Refining a nanobody against a bacterial response regulator domain

The target is a bacterial response regulatory domain-containing protein, possibly just one domain of it.

Target sequence: MSDIPKVLIADDEQTCIDFVRASLSDMPCEVLEAFDGQQALDVARKHHPQLIILDIQMPERSGFDVFVELKKDEALASVPVIMMTALGERLGLQFDEKEMGEYMGTEPEAYIDKPVDGASLKETVARLLEQAQA

Starting nanobody, numbered sequentially rather than by an antibody scheme: QVQLQESGGGLVQPGGSLRLSCAASGSLADYNHVGWYRQAPGKQREPVAISLSEVYLKYAEPVKGRFTISRDNAQNKVYLQMNSLKPEDTAVYYCWLLNNNTDEESWGQGTQVTVSS

The two are predicted to dock like this:
């Protein structure tokens, strides 16, 4: 089979994972799933995805901790990460990539508030996958 | 269910300081988010300061530079140091915890802070 990109979605909510799969369904990519922060790290280390979509609120390890660990791993540090969560709305606070970068040491490649528009998600995924191949 | 109890509220003059304390009956753990919300009369509860982790601290814009959140996971306590207090800081202040493993929220009963001359 051809080598199509692998996209990891890490989210403890099956509904969100299903939404991401549907939004990417007409793209040539393989979707990998993780349901908590530790599983996200395990899957990424084992399968070496080309893009990671990462929720902040997950059991075992938060998405902030997972992001920091991914960027410390030389094999995964170059993999683009989209931070996606309802945390901003839930907390009543605004997040952005630059602020996150100041705290985490490196900016995520994108930040998306839930609920996300599927077309917008697909466009962001496509752009980041294309940039990673360039 | 973690129980939260605030203390340290009171009446203070403009420009004064207060330190709020929150005791948790269970583990704060690094992966939990903890912080402070406030509710002024006739207004909705709003975030004040949230510790997303030991190092990732978020502040509402009106309190930046004046308030400092800290937590002590070993003692299961969260603190809010409030400096340069203004009358618009008058509110009931609530300690808050979000358990990141269970997605459950816990709220304290609140402590009144009144800033008046």
């Amino acid at each position: 089979m051809s080598d199509i990109p692998k996209v990891l979605i890490a989210d403890d909510e099956q509904t969100c994972i299903d939404f991401v799969r549907a939004s990417l369904s007409d793209m040539p990519c393989e979707v990998l799933e993780a349901f908590d922060g530790q599983q996200a790290l395990d899957v990424a280390r084992k399968h070496h995805p080309q893009l990671i979509i990462l929720d902040i609120q997950m059991p075992e390890r938060s998405g902030f901790d997972v992001f920091v660990e991914l960027k410390k791993d030389e094999a995964l540090a170059s993999v683009p990460v989209i931070m996606m969560t309802a945390l901003g709305e839930r907390l009543g606070l605004q997040f952005d990539e630059k602020e996150m970068g100041e705290y985490m040491g490196t900016e995520p490649e994108a930040y998306i508030d839930k609920p996300v528009d599927g077309a917008s998600l697909k466009e962001t995924v496509a752009r980041l996958l294309e940039q990673a191949q360039a | 269910q973690v129980q939260l109890q605030e203390s340290g509220g009171g009446l203070v003059q403009p420009g004064g300081s207060l330190r709020l304390s929150c005791a948790a009956s269970g583990s704060l753990a690094d992966y939990n988010h903890v912080g402070w919300y406030r509710q002024a009369p006739g207004k909705q509860r709003e975030p004040v300061a949230i510790s997303l982790s030991e190092v990732y601290l978020k502040y509402a814009e009106p309190v930046k530079g004046r308030f400092t959140i800290s937590r002590d996971n070993a003692q299961n306590k969260v603190y809010l140091q409030m400096n340069s207090l203004k009358p618009e800081d008058t509110a009931v202040y609530y300690c808050w915890l979000l358990n990141n493993n269970t997605d459950e929220e816990s709220w304290g009963q609140g402590t009144q802070v009144t800033v008046s001359s």

All structures and binding changes described here are computer predictions, not laboratory measurements.

What happens when the starting nanobody takes Y56D in CDR2 and L98D in CDR3? The pair comes out far behind in the prediction, with no reliable binding pose. The binder's Tyr56 lies against the target's Phe64, Phe95, Met100 and Tyr103, and its Leu98 against the target's Arg90. Short, charged aspartates probably cannot supply that nonpolar packing. The starting design remains the template, the best design so far, on which each round builds.

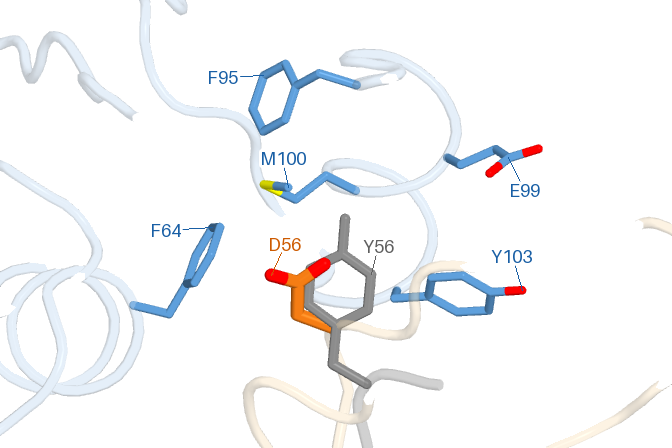
Y56D near the target's Phe64, Phe95 and Tyr103, with the old side chain gray, the new one orange and target residues blue. Dashes in these pictures mark polar contacts in a single prediction; a bond that most other predictions lack is treated as absent in the text.

How does the template fare with L52T in CDR2 and N100S in CDR3? The predicted loss is large, and the model cannot place the binder with confidence. Leu52 rests on the target's Phe64 and Phe95, while the binder's Asn100 hydrogen-bonds to the backbone of target Met58. Both replacements are smaller and may fall short of these partners.

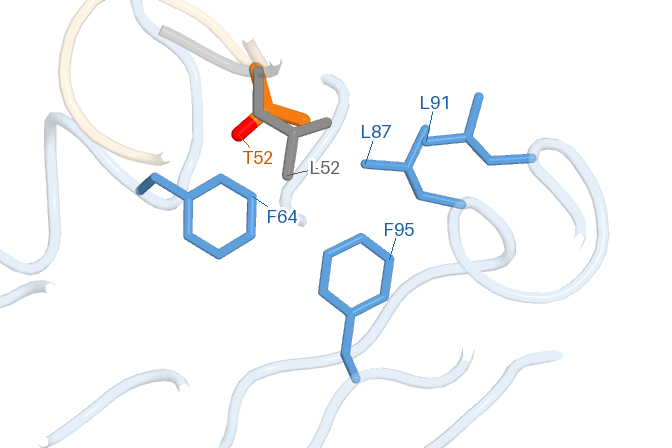
L52T with the target's Phe64 and Phe95.

What do Y31N in CDR1 and W96Y in CDR3 do together? They are expected to enhance affinity, and both enter the template. The binder's Tyr31 only grazes target Glu60, whereas Asn31 settles against Ser62 in the same target loop. Tyr96 keeps the contact that tryptophan makes with target Leu91. A compact polar residue may fit the loop better, though this round cannot divide the credit.

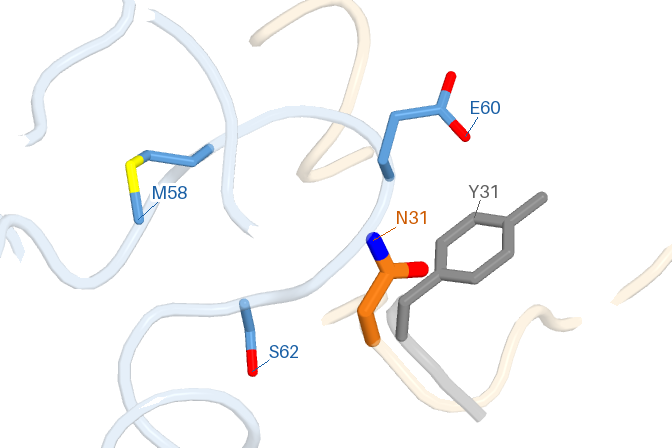
Y31N with the target's Met58, Glu60 and Ser62.

Does the new template accept S53L in CDR2 with L98P in CDR3? It falls far behind in the prediction, and no dependable pose emerges. The binder's Ser53 has no consistent target contact, but its Leu98 leans on target Arg90. Proline may remove that support and distort CDR3, although leucine at 53 could also be responsible.

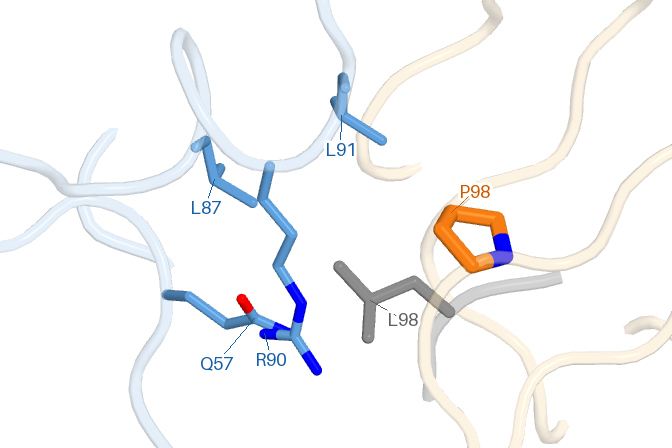
L98P with the target's Leu87, Arg90 and Leu91.

What about L98A and N101F, both in CDR3? This pair is expected to reduce affinity. Phe101 rests on target Pro59, which asparagine only brushes, but Ala98 hardly reaches target Arg90. The binder's Asp103 also loses its hydrogen bonds to the target's Gln57 and Arg90. The new ring contact apparently does not make up for the looser fit around the arginine.

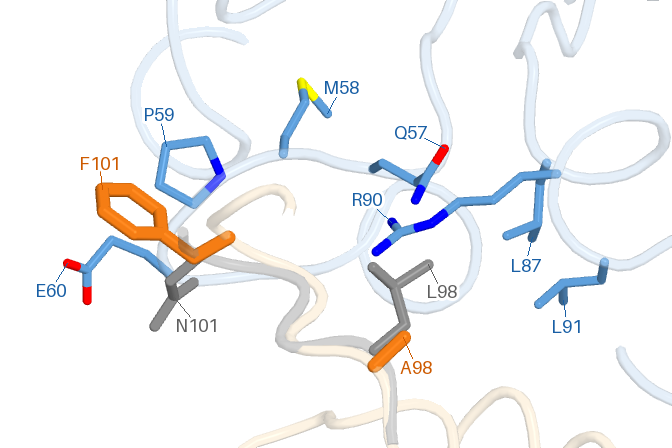
N101F and L98A with the target's Pro59 and Arg90.

How do Y96W and D103N, again in CDR3, compare with the template? They come out behind in the prediction. Either aromatic residue at binder position 96 contacts target Leu91. The binder's Asn103 still hydrogen-bonds to target Arg90, but being neutral it cannot form aspartate's salt bridge, and it lets go of target Gln57. The missing charge is a plausible cause, though the returning tryptophan may contribute.

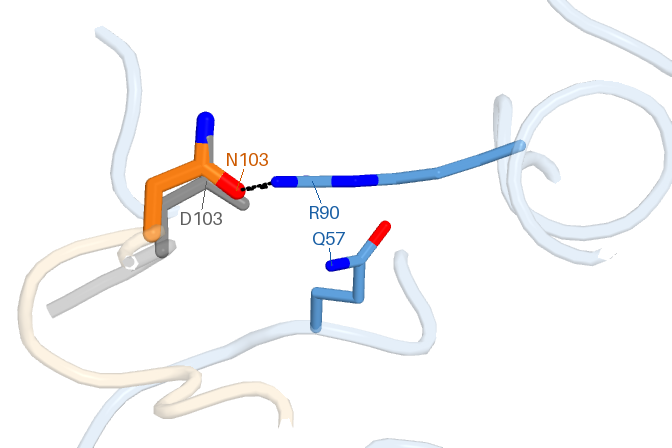
D103N with the target's Gln57 and Arg90.

What follows from N31F in CDR1 and L98R in CDR3? A large predicted loss follows, with no trustworthy pose. Phenylalanine puts a bulky ring where the binder's Asn31 meets target Ser62, and arginine puts a positive charge where its Leu98 meets target Arg90. Crowding and repulsion are both possible explanations.

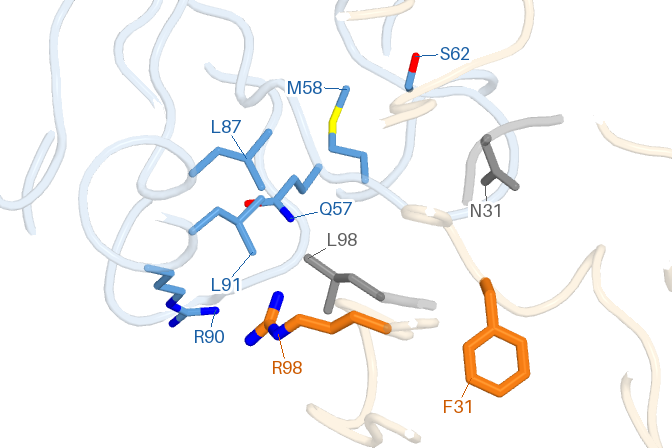
L98R and N31F with the target's Arg90 and Ser62.

What does N100L in CDR3 do on its own? It brings a predicted gain and is carried forward. The binder's Leu100 still lies against target Gln57 but gives up asparagine's hydrogen bond to the backbone of target Met58. The binder's Asn31 now bonds to that backbone and to the backbone of target Ser62, while its Asp103 loses hydrogen bonds. Leucine seems to supply the packing while leaving the loop's polar groups to Asn31.

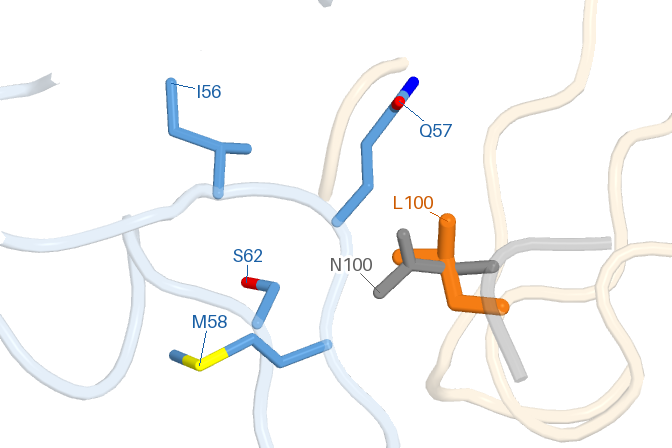
N100L with the target's Gln57, Met58 and Ser62.

What if N31Y and L100N restore the starting residues in CDR1 and CDR3? The design lands far behind the template in the prediction. The binder's Asn100 regains its bond to target Met58, but Tyr31 rests on target Glu60 and makes neither of Asn31's backbone bonds. This supports the idea that Asn31 and Leu100 work as a pair.

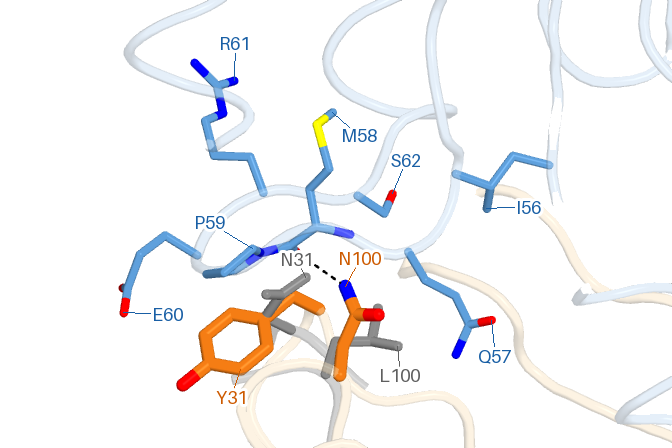
L100N and N31Y with the target's Gln57, Met58, Glu60 and Ser62.

How does the interface respond to H33F in CDR1 and Y59F in CDR2? The pair comes out ahead in the prediction, and both replacements join the template. The binder's His33 only skims the target, whereas Phe33 fits against its Ile56, Ser62, Phe64 and Leu87. The binder's Phe59 just brushes target Leu93, where tyrosine has no stable contact. A nonpolar ring filling the largely hydrophobic site around 33 is the likelier cause, though neither replacement is tested alone.

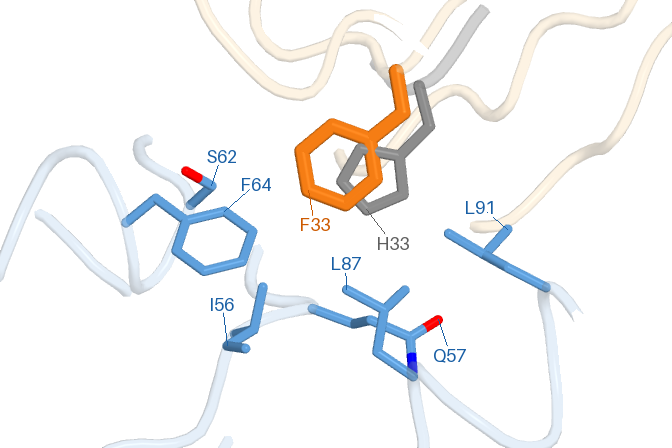
H33F with the target's Ile56, Ser62, Phe64 and Leu87.

What is the effect of Y56M and F59W in CDR2? They are expected to reduce affinity sharply. In the template, the binder's Tyr56 now adds a hydrogen bond with target Glu99 to its packing. Methionine loses that bond and leaves the target's Phe64, Phe95 and Met100, lying against Glu102 and Tyr103 instead. The binder's Trp59 finds no lasting contact. A flexible chain seems a poor substitute for the ring at 56.

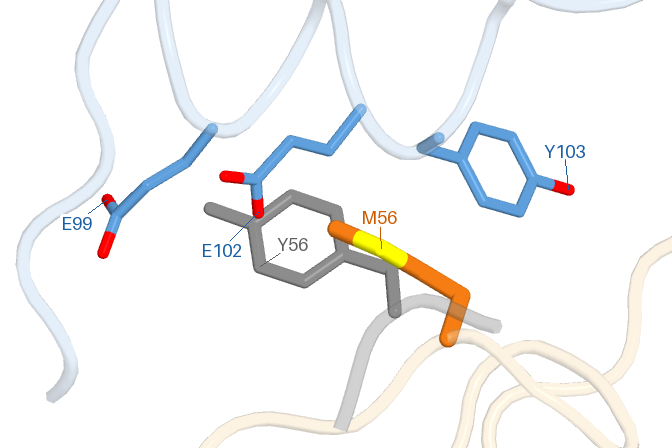
Y56M with the target's Glu99, Glu102 and Tyr103, the old binder laid onto the new pose.

How does L52P in CDR2 fare alone? The predicted loss is large. Proline keeps leucine's contact with target Phe64 but misses Phe95, and the binder's Phe33 slips off the target's Ser62 and Phe64. Leucine's reach probably helps hold this hydrophobic cluster together, and proline may also bend the backbone.

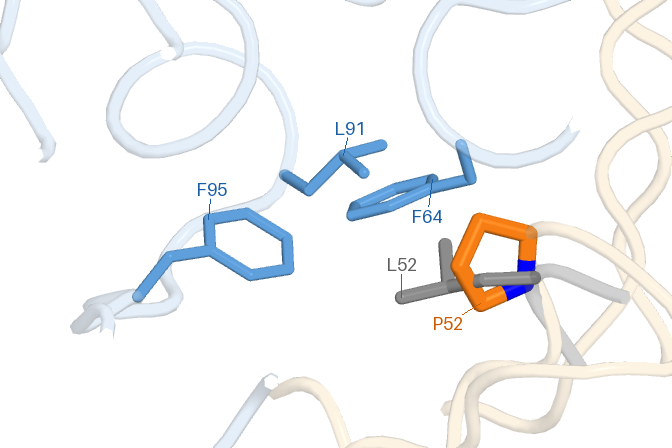
L52P with the target's Phe64, Leu91 and Phe95.

What comes of F33Y in CDR1 with L98V in CDR3? Together they fall well behind in the prediction. The binder's Val98 still touches target Arg90. Its Tyr33 keeps target Leu87 and meets Gln57, but loses Ile56, Ser62 and Phe64. The added hydroxyl may not fit the site that phenylalanine fills, though the shorter valine could share the blame.

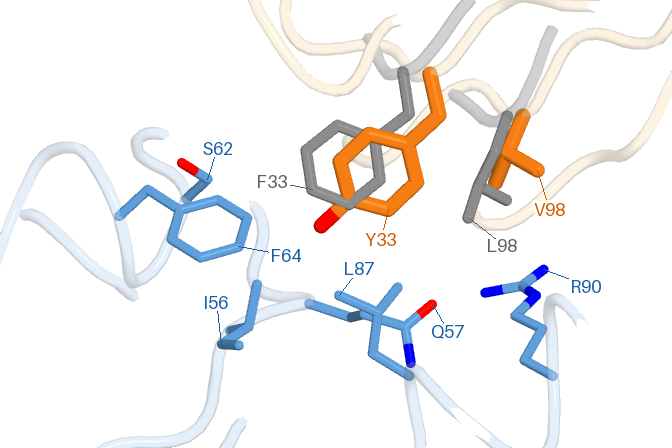
F33Y and L98V with the target's Ile56, Phe64, Leu87 and Arg90.

Where do Y56F in CDR2 and E105R in CDR3 leave the design? They give a large predicted loss. The binder's Phe56 retains tyrosine's packing and adds target Met104, but has no hydroxyl to bond with target Glu99. Meanwhile, the binder's Arg105 turns a salt bridge with target Arg90 into a close meeting of positive charges. Repulsion is a likely cause, so the hydroxyl's value remains uncertain.

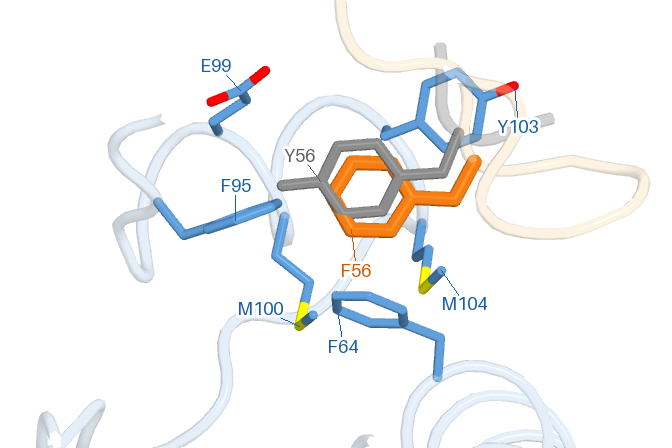
Y56F with the target's Phe64, Phe95, Glu99 and Met104.

What happens with I50D and K58S in CDR2? Predicted affinity drops steeply, and the pose shifts. The binder's Ile50 lies on the target's Leu91 and Leu93, while aspartate keeps only Leu93 and brings charge to a greasy surface. The binder's Lys58 runs along the target's Leu93 and Phe95, bonds to the Gln94 backbone and forms a salt bridge with Glu99. Serine, presumably too short, does none of this.

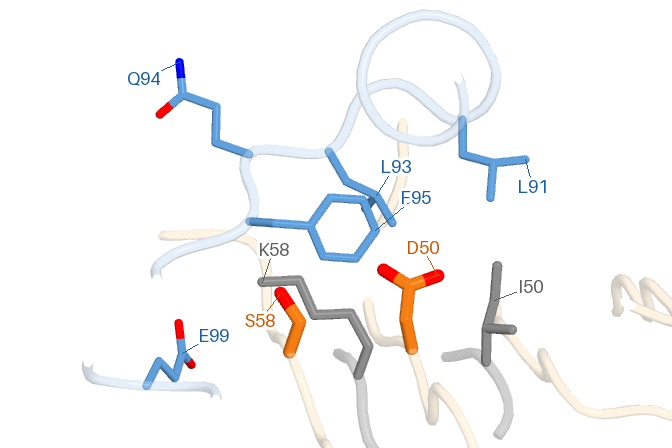
K58S and I50D with the target's Leu91, Leu93, Gln94, Phe95 and Glu99.

And what does Y56R in CDR2 do by itself? It comes out far behind in the prediction. Arginine rests on target Tyr103 and bonds to its backbone, but loses tyrosine's contacts with the target's Phe64, Phe95, Met100 and Glu99. Even with glutamates nearby, this site appears to prefer a ring to a positive charge.

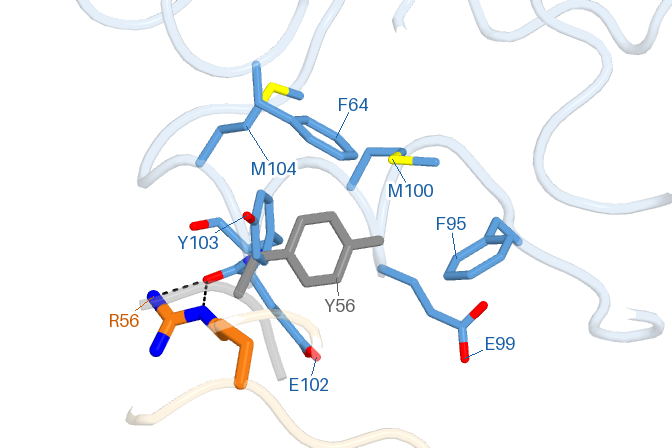
Y56R with the target's Phe64, Phe95, Glu99 and Tyr103.

The best design is therefore the template carrying Y31N, H33F, Y59F, W96Y and N100L. It comes out far ahead of the start in the prediction, with a confidently modelled interface.

Final sequence: QVQLQESGGGLVQPGGSLRLSCAASGSLADNNFVGWYRQAPGKQREPVAISLSEVYLKFAEPVKGRFTISRDNAQNKVYLQMNSLKPEDTAVYYCYLLNLNTDEESWGQGTQVTVSS

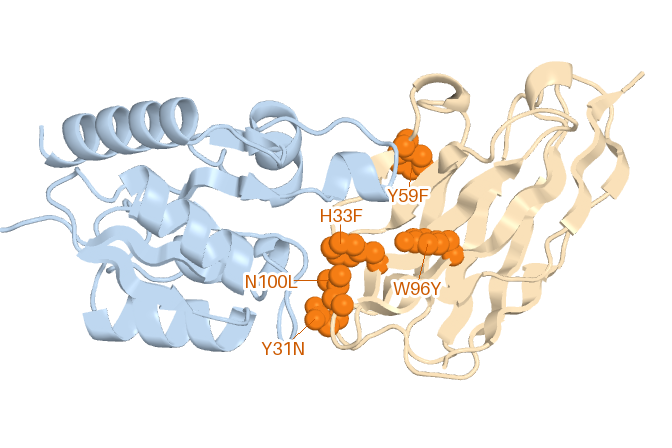
The whole final complex, with the target pale blue, the binder pale orange and side chains that differ from the start as orange spheres.

The predictions favor a binder that covers the target's hydrophobic surface around Phe64, Leu87, Leu91, Leu93 and Phe95 with well-fitting nonpolar and aromatic side chains. Here those are Phe33, Ile50, Leu52, Tyr56 and Tyr96, supported by the framework's Tyr37 and Pro47. Along the target loop from Gln57 to Ser62, they favor the binder's small, hydrogen-bonding Asn31 paired with Leu100. Target Arg90 is best met by the binder's Leu98 and acidic residues at 103 and 105, and target Glu99 by the binder's Lys58 and the hydroxyl of Tyr56.

The predictions argue against charge on the hydrophobic surface, positive residues near target Arg90, bulky rings at binder position 31, and shorter side chains or proline at 52 and 98. Most of these preferences come from paired replacements, so the firmest evidence is for leucine over asparagine at binder position 100, leucine over proline at 52, and tyrosine over arginine at 56.